Substitutions in a nanobody designed against a glutaredoxin domain

The target was a glutaredoxin domain-containing protein from Selenomonadaceae. The site spanned its CPWC motif, the neighboring strands and loops, and one side of a nearby helix.

Target sequence: MVQVFSFDACPWCTKAKKYLDTKGVAYEVRDIEKDPAAYDELLRLTGEGSCPVIRADSGDYVRGFDRPAIDKLLGL

Starting nanobody (VHH): QLQLVESGGGLVQAGGSMRLSCAASRNSHIYDVGWHRQAPGKQRELVAKIEGRRTDYADSVKGRFTISRDNTKNTVYLQMNSLKVEDTAVYYCAAIRFFEEEPYWGQGTQVTVSS

Co-folded model of the target and the binder:
Amino acid sequence: MVQVFSFDACPWCTKAKKYLDTKGVAYEVRDIEKDPAAYDELLRLTGEGSCPVIRADSGDYVRGFDRPAIDKLLGL
Amino acid sequence: QLQLVESGGGLVQAGGSMRLSCAASRNSHIYDVGWHRQAPGKQRELVAKIEGRRTDYADSVKGRFTISRDNTKNTVYLQMNSLKVEDTAVYYCAAIRFFEEEPYWGQGTQVTVSS
């Protein structure tokens, strides 16, 4: 399942989730503020506490709300 | 590597104020940012941090420094008031890490407080 790493005070995270909703993509939200394990996983994955991060089932990911990169990642 | 860019430093008289900025690139927001400083011949020290909306400060700057986040500009600020000569240092912003890895340190911004 596609994962979106996010925190509440992240407007770009809101835009990314809205974009995926518009495209009909199912995803799980990984809230790094409420879930310490999600924050730890984000740091292991990217080396930084930057959100959003969109991760495909393959393990590949896009940092930030980069629409062309997200389209390529998810085959949209 | 995470890259944050510091700006806003310079020369200021004791008792004055200065605001430093920490900007991130990409369409993203940084959750966990700390302001650090290093004076000549001293160890780098954390002076303020922000985690989402929570803030914390070193005792030496409490009541004088304020860290804040402007999510519309994707910028973290350090407002420094009532500056003292001992605040003279290079100031850095960086993501705070849990796993003993050092943050990526940029070049920083020099703050010089003259008497």

Residues were numbered sequentially along each chain, not by an antibody scheme. Initially, the binder's CDR1 lay across target F7, C10 to W12, G49 to C51 and F65, while CDR3 reached target Y39, D40, L43 and G47. All structures and changes in binding came from computation, with nothing measured. Each trial was built on and compared with the reference, meaning the best design up to that point.

Trial 1. Y31F in CDR1 was computed to be strongly unfavorable. The tyrosine had rested against target F7, I32, E33 and Y39, with a backbone hydrogen bond to G49. Phenylalanine lacks only the hydroxyl, yet the variant could not be placed reliably, suggesting that a polar tip suited this spot beside the acidic E33. The starting design remained the reference.

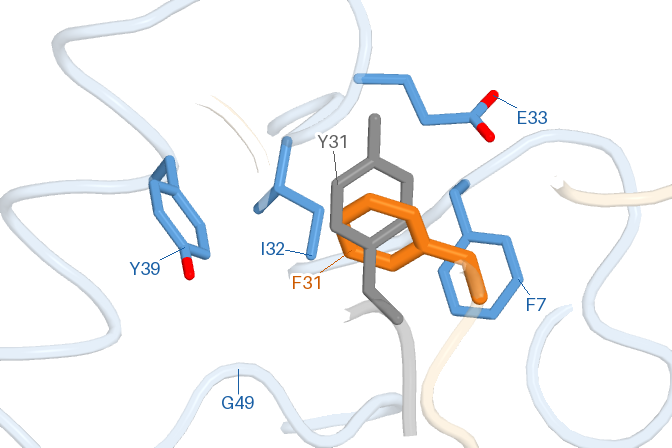
Y31F beside target F7, I32, E33, Y39 and G49, with the old side chain gray, the new one orange and target residues blue. The close-ups each come from a single predicted structure, whose polar contacts are dashed; some don't hold up in repeat predictions, and the text doesn't count them.

Trial 2. S28M in CDR1 with R97S in CDR3 scored far below the reference. Binder S28 had hydrogen-bonded to target S50, and binder R97 to the backbone of target G47. No dependable binding mode emerged. Either crowding by methionine or loss of arginine's reach could have been responsible, and both substitutions were dropped.

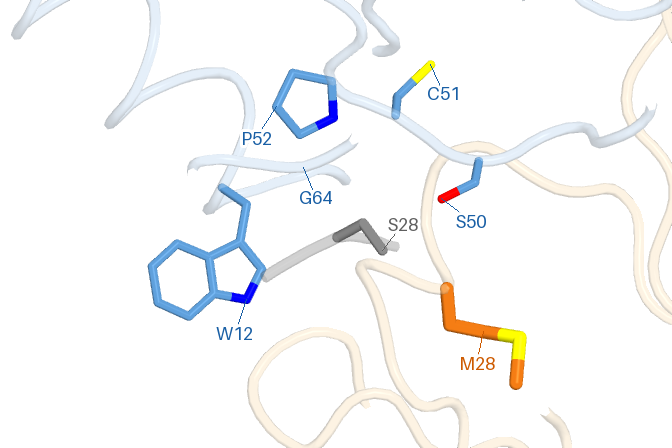
S28M laid onto the reference pose, near target W12, S50, C51, P52 and G64.

Trial 3. For R26Y with H29T, both in CDR1, the predicted effect was positive, and the variant became the reference. Binder R26 had formed a salt bridge with target E48 but sat near the like charge of target R63; tyrosine gave up both and only grazed target E48 and S50. Threonine kept histidine's packing against target F7, C10 and P11 and its backbone bond to C51, without the W12 contact. Hydrogen bonds from binder S28 and N71 also disappeared. Less repulsion or an easier fit at position 29 may have outweighed these losses, but this trial alone could not apportion credit.

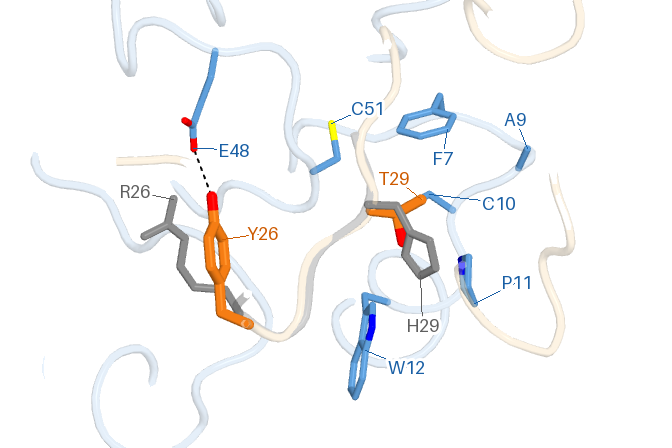
H29T and R26Y with target F7, C10, P11, W12, E48 and C51.

Trial 4. F99D in CDR3 was expected to hurt badly. In the reference, the phenyl ring lay against target L43 and R44; with aspartate, the complex became uncertain. A possible attraction to R44 apparently could not replace a broad nonpolar contact with the helix.

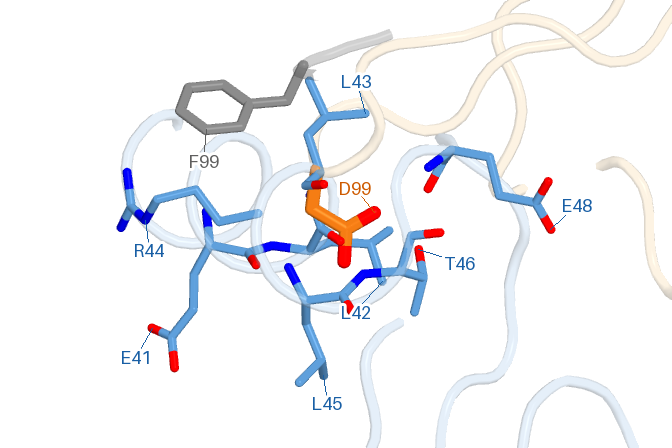
F99D overlaid on the reference pose, near target L43, R44 and E48.

Trial 5. T29H, restoring the original CDR1 residue, scored far below the reference. Threonine's contacts with target F7, C10, P11 and C51 gave way to an unresolved interface. Because binder Y26 stayed in place, this isolated a preference for threonine in that background, perhaps owing to its smaller size.

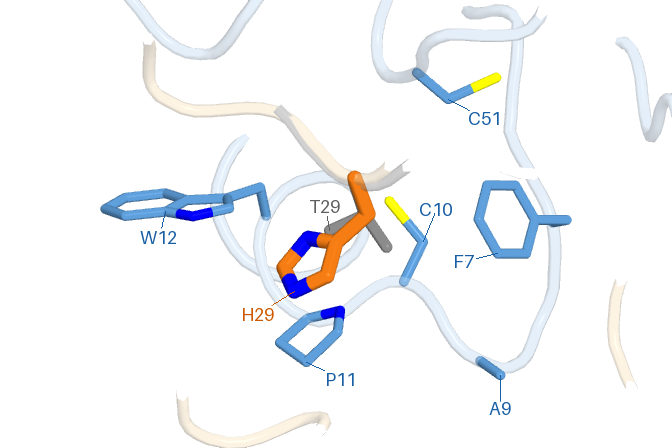
T29H among target F7, A9, C10, P11, W12 and C51.

Trial 6. F98T in CDR3 was computed to be favorable and was carried forward. By this stage phenylalanine only brushed target G47 and E48, and threonine made similarly faint contact with target L43 and G47. The gains lay elsewhere: binder R97 formed a salt bridge with target D40, binder F99 gained a backbone hydrogen bond with target G47, and binder R53 replaced N71 against target A9. Removing an underused ring may have let CDR3 settle more closely.

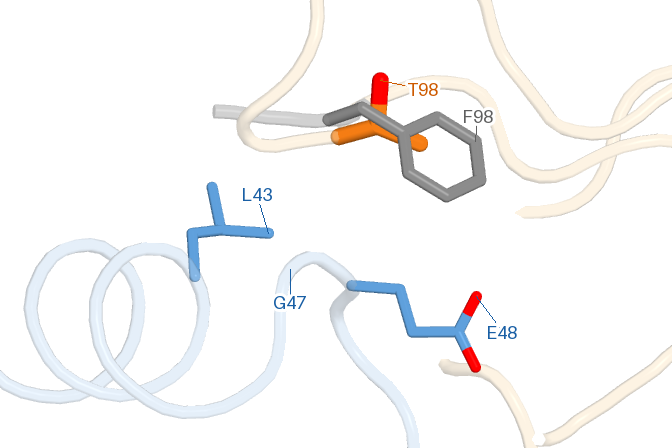
F98T beside target L43, G47 and E48.

Trial 7. With T29Y in CDR1, the nanobody was expected to be a weaker binder. Tyrosine preserved threonine's contacts and added packing against target A9 and W12. Touching more of the target thus brought no benefit, possibly because a large ring was awkward to accommodate beside the CPWC motif.

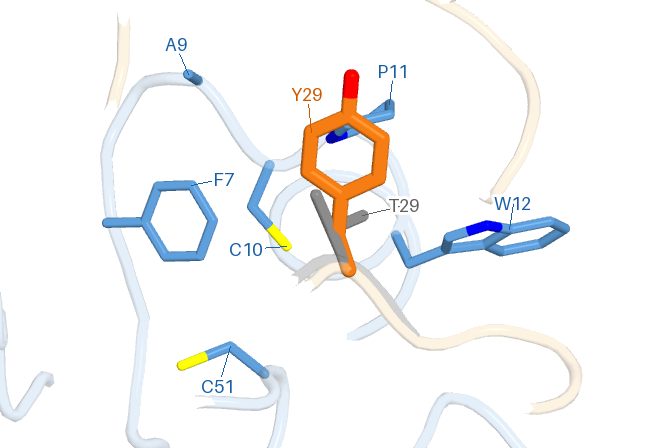
T29Y with target F7, A9, C10, P11, W12 and C51.

Trial 8. The predicted effect of S28K in CDR1 with T98Q in CDR3 was strongly negative. Serine had lightly touched target W12, S50, C51, P52 and G64, while threonine skimmed target L43 and G47. The variant had no well-defined placement. Lysine may have been too long for serine's space, though its effect could not be separated from glutamine's.

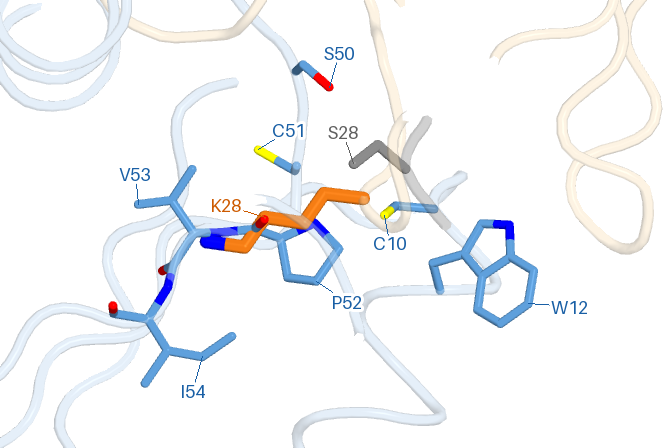
S28K superimposed on the reference pose, near target C10, W12, S50, C51 and P52.

Trial 9. S28F, alone in CDR1, was computed to be highly unfavorable. Serine's light contacts around target W12 and P52 were replaced by no trustworthy arrangement. This suggested that position 28 sat in a confined space: a residue that touches its neighbors only lightly may still have no room to grow.

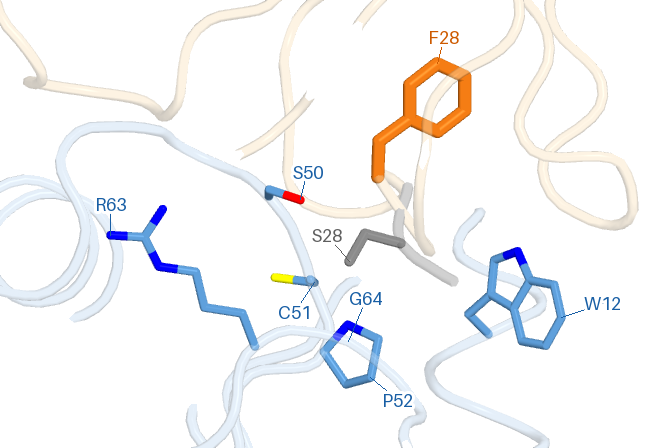
S28F laid onto the reference pose, among target W12, S50, C51, P52, R63 and G64.

Trial 10. Y26W with T29L, both in CDR1, scored far below the reference. Tyrosine had just reached target R63, whereas threonine sat against target F7, C10 and P11. No reliable complex was obtained. Both substitutions added bulk, which may have displaced the loop, but neither could be blamed individually.

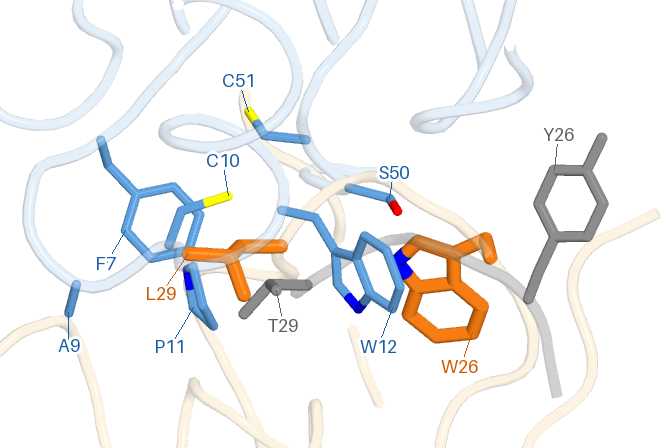
T29L and Y26W overlaid on the reference pose, with target F7, C10, P11, W12, S50 and C51.

Trial 11. T29H in CDR1, now in the T98 background, was expected to hurt. Histidine kept threonine's contacts and added target W12, but the binder shifted. Binder Y26, Y31 and D32 gained interactions with target W12, E33 and Y39, respectively, while binder N27, R53 and R97 lost packing against target W12, A9 and Y39. Making room for the ring seemed to cost more than the new contacts returned.

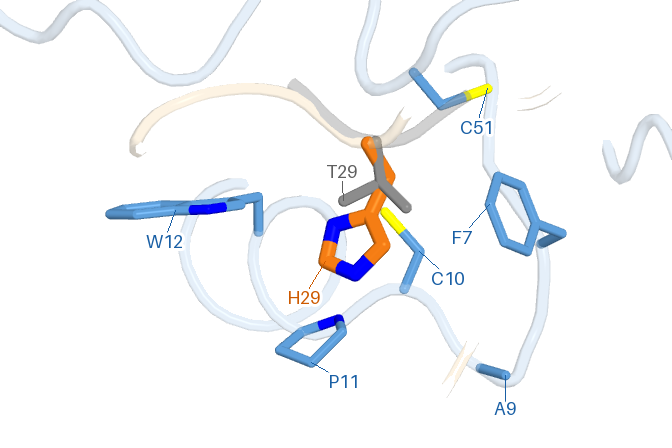
T29H beside target F7, A9, C10, P11, W12 and C51.

Trial 12. T98L in CDR3 scored above the reference and replaced it. Where threonine had scarcely met target L43 and G47, leucine packed against target E48, plausibly along the nonpolar stem of the glutamate. Leucine may have offered more reach than threonine without the rigid bulk of the original phenylalanine.

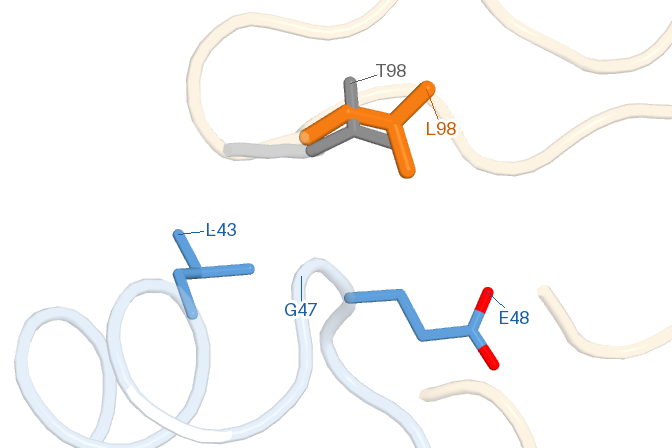
T98L with target L43, G47 and E48.

Trial 13. I30T in CDR1 had a large negative predicted effect. Isoleucine had made only glancing contact with target F7, G49 and S50, so direct contacts did little to explain why the variant lacked a settled position. Its hydrophobic side chain may have supported the loop between binder T29 and Y31.

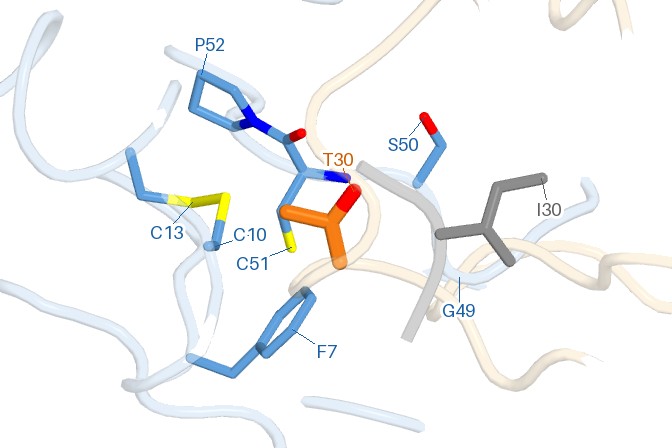
I30T superimposed on the reference pose, near target F7, G49, S50 and C51.

Trial 14. S28L in CDR1 was expected to give a much weaker binder. Serine had lain at the edge of contact with target W12, S50, C51, R63 and G64, and the leucine variant could not be docked convincingly. An aliphatic group thus fared like the aromatic one, consistent with a size limit or a need for serine's polarity.

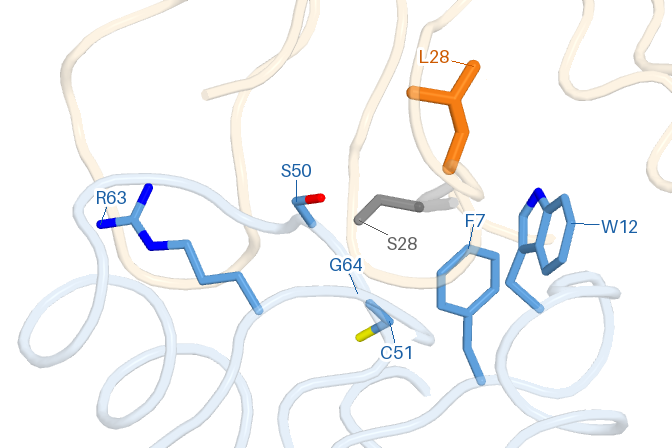
S28L laid onto the reference pose, near target W12, S50, C51, R63 and G64.

Trial 15. R53Y in CDR2 was computed to be very unfavorable. Arginine had leaned on target A9, and tyrosine left the binding mode undetermined. That small contact hardly explained the drop, although the positive charge may also have suited the nearby acidic target residues D8 and E33.

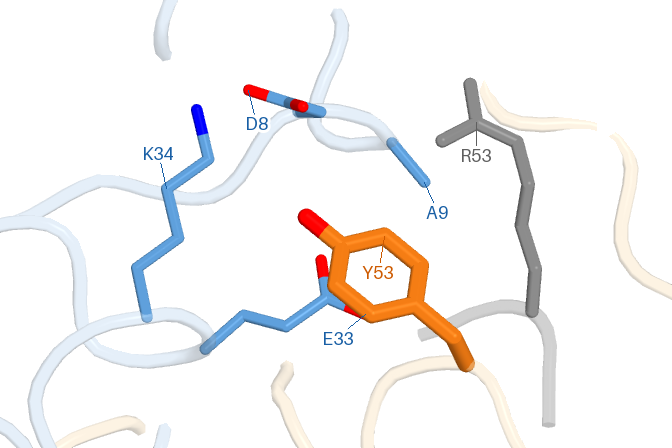
R53Y overlaid on the reference pose, with target D8, A9, E33 and K34.

Trial 16. T29H in CDR1, this time alongside L98, scored far below the reference. Threonine had still packed against target F7, C10 and P11 and bonded to the C51 backbone, whereas histidine yielded no credible interface. The preference for threonine therefore held with phenylalanine, threonine or leucine at binder position 98.

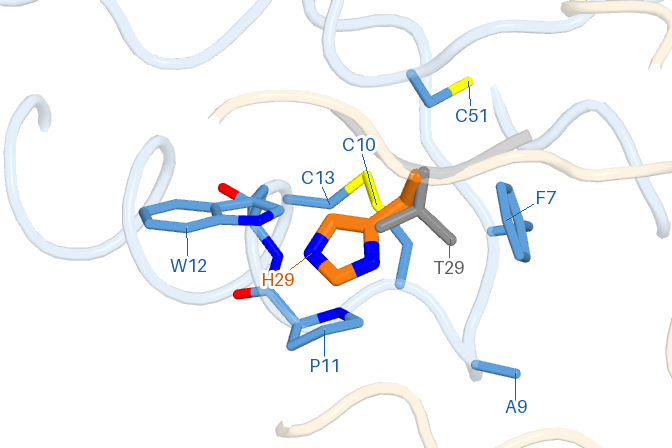
T29H superimposed on the reference pose, among target F7, C10, P11, W12 and C51.

Trial 17. For R54F in CDR2, the predicted effect was sharply negative. Neither residue touched the target consistently. Nevertheless, hydrogen bonds from binder L2 to target E48 and from binder F99 to target G47 vanished, as did the salt bridge from binder R97 to target D40. An indirect effect through loop shape or overall charge was possible, but local contacts offered no explanation.

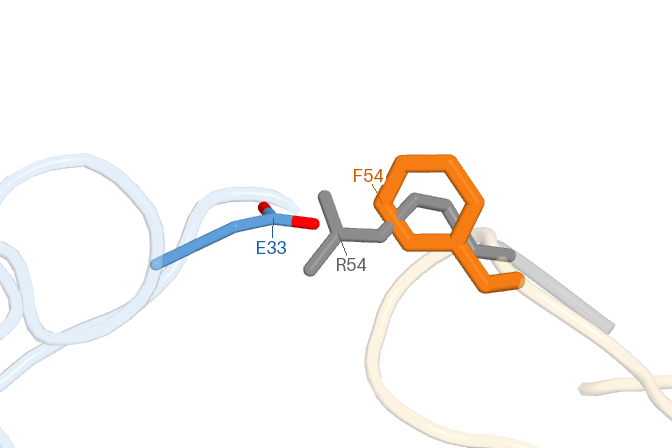
R54F with target E33.

Trial 18. D32L in CDR1 was expected to hurt severely. Aspartate had hydrogen-bonded to target Y39, which a leucine side chain cannot do, and the variant's placement was unreliable. Loss of that polar partner for the tyrosine hydroxyl was a likely cause.

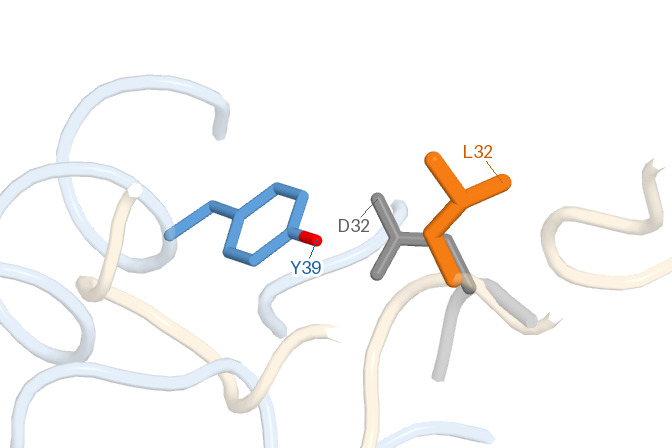
D32L laid onto the reference pose, beside target Y39.

Trial 19. L98D in CDR3 was computed to be strongly unfavorable. Leucine's packing against target E48 gave way to a poorly defined complex. Aspartate removed nonpolar surface and would have put a negative charge beside the glutamate, probably adding repulsion.

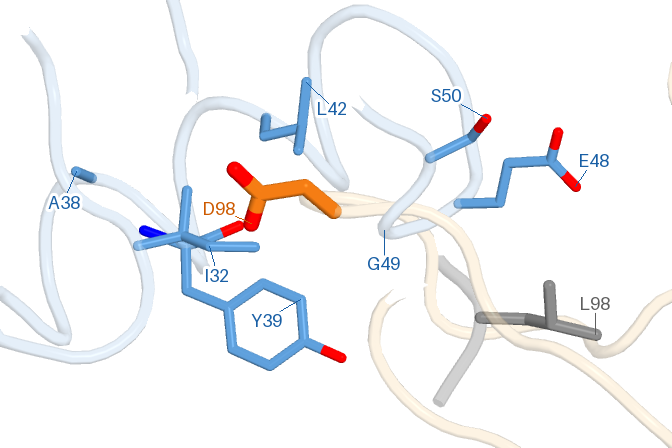
L98D overlaid on the reference pose, near target Y39, L42, E48, G49 and S50.

The best design was that of trial 12, which differed from the start by R26Y, H29T and F98L. It was expected to be a much stronger binder than the starting nanobody, and its interface was modelled with confidence.

Final sequence: QLQLVESGGGLVQAGGSMRLSCAASYNSTIYDVGWHRQAPGKQRELVAKIEGRRTDYADSVKGRFTISRDNTKNTVYLQMNSLKVEDTAVYYCAAIRLFEEEPYWGQGTQVTVSS

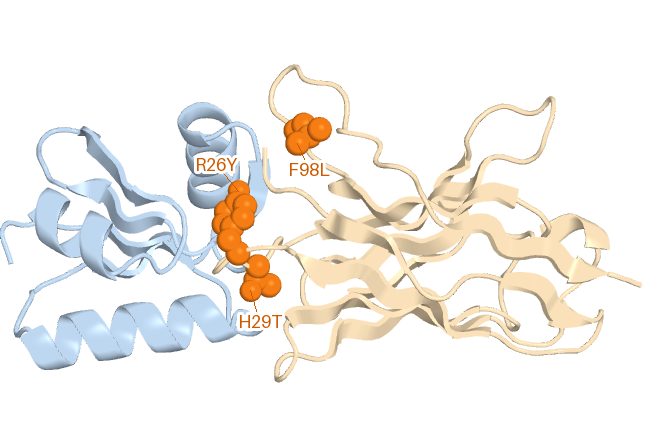
The final complex, with the target pale blue, the binder pale orange and the side chains that differ from the start as orange spheres.

Overall, the predictions favored a CDR1 held by backbone hydrogen bonds from binder N27, T29 and Y31 to target F65, C51 and G49, respectively. Along that loop they preferred a small serine at 28, a compact threonine at 29, a hydrophobic isoleucine at 30, tyrosine with its hydroxyl at 31, and aspartate at 32 to pair with target Y39. Binder N27 was never varied, and no separate benefit was established for Y26.

In CDR3, the favored arrangement had arginine at 97 paired with target D40, a medium-sized nonpolar residue at 98 against target E48, and phenylalanine at 99 over target L43 and R44. The predictions argued against enlarging binder positions 28 or 29, putting aspartate at 98 or 99, or exchanging the CDR2 arginines at 53 and 54 for aromatic residues.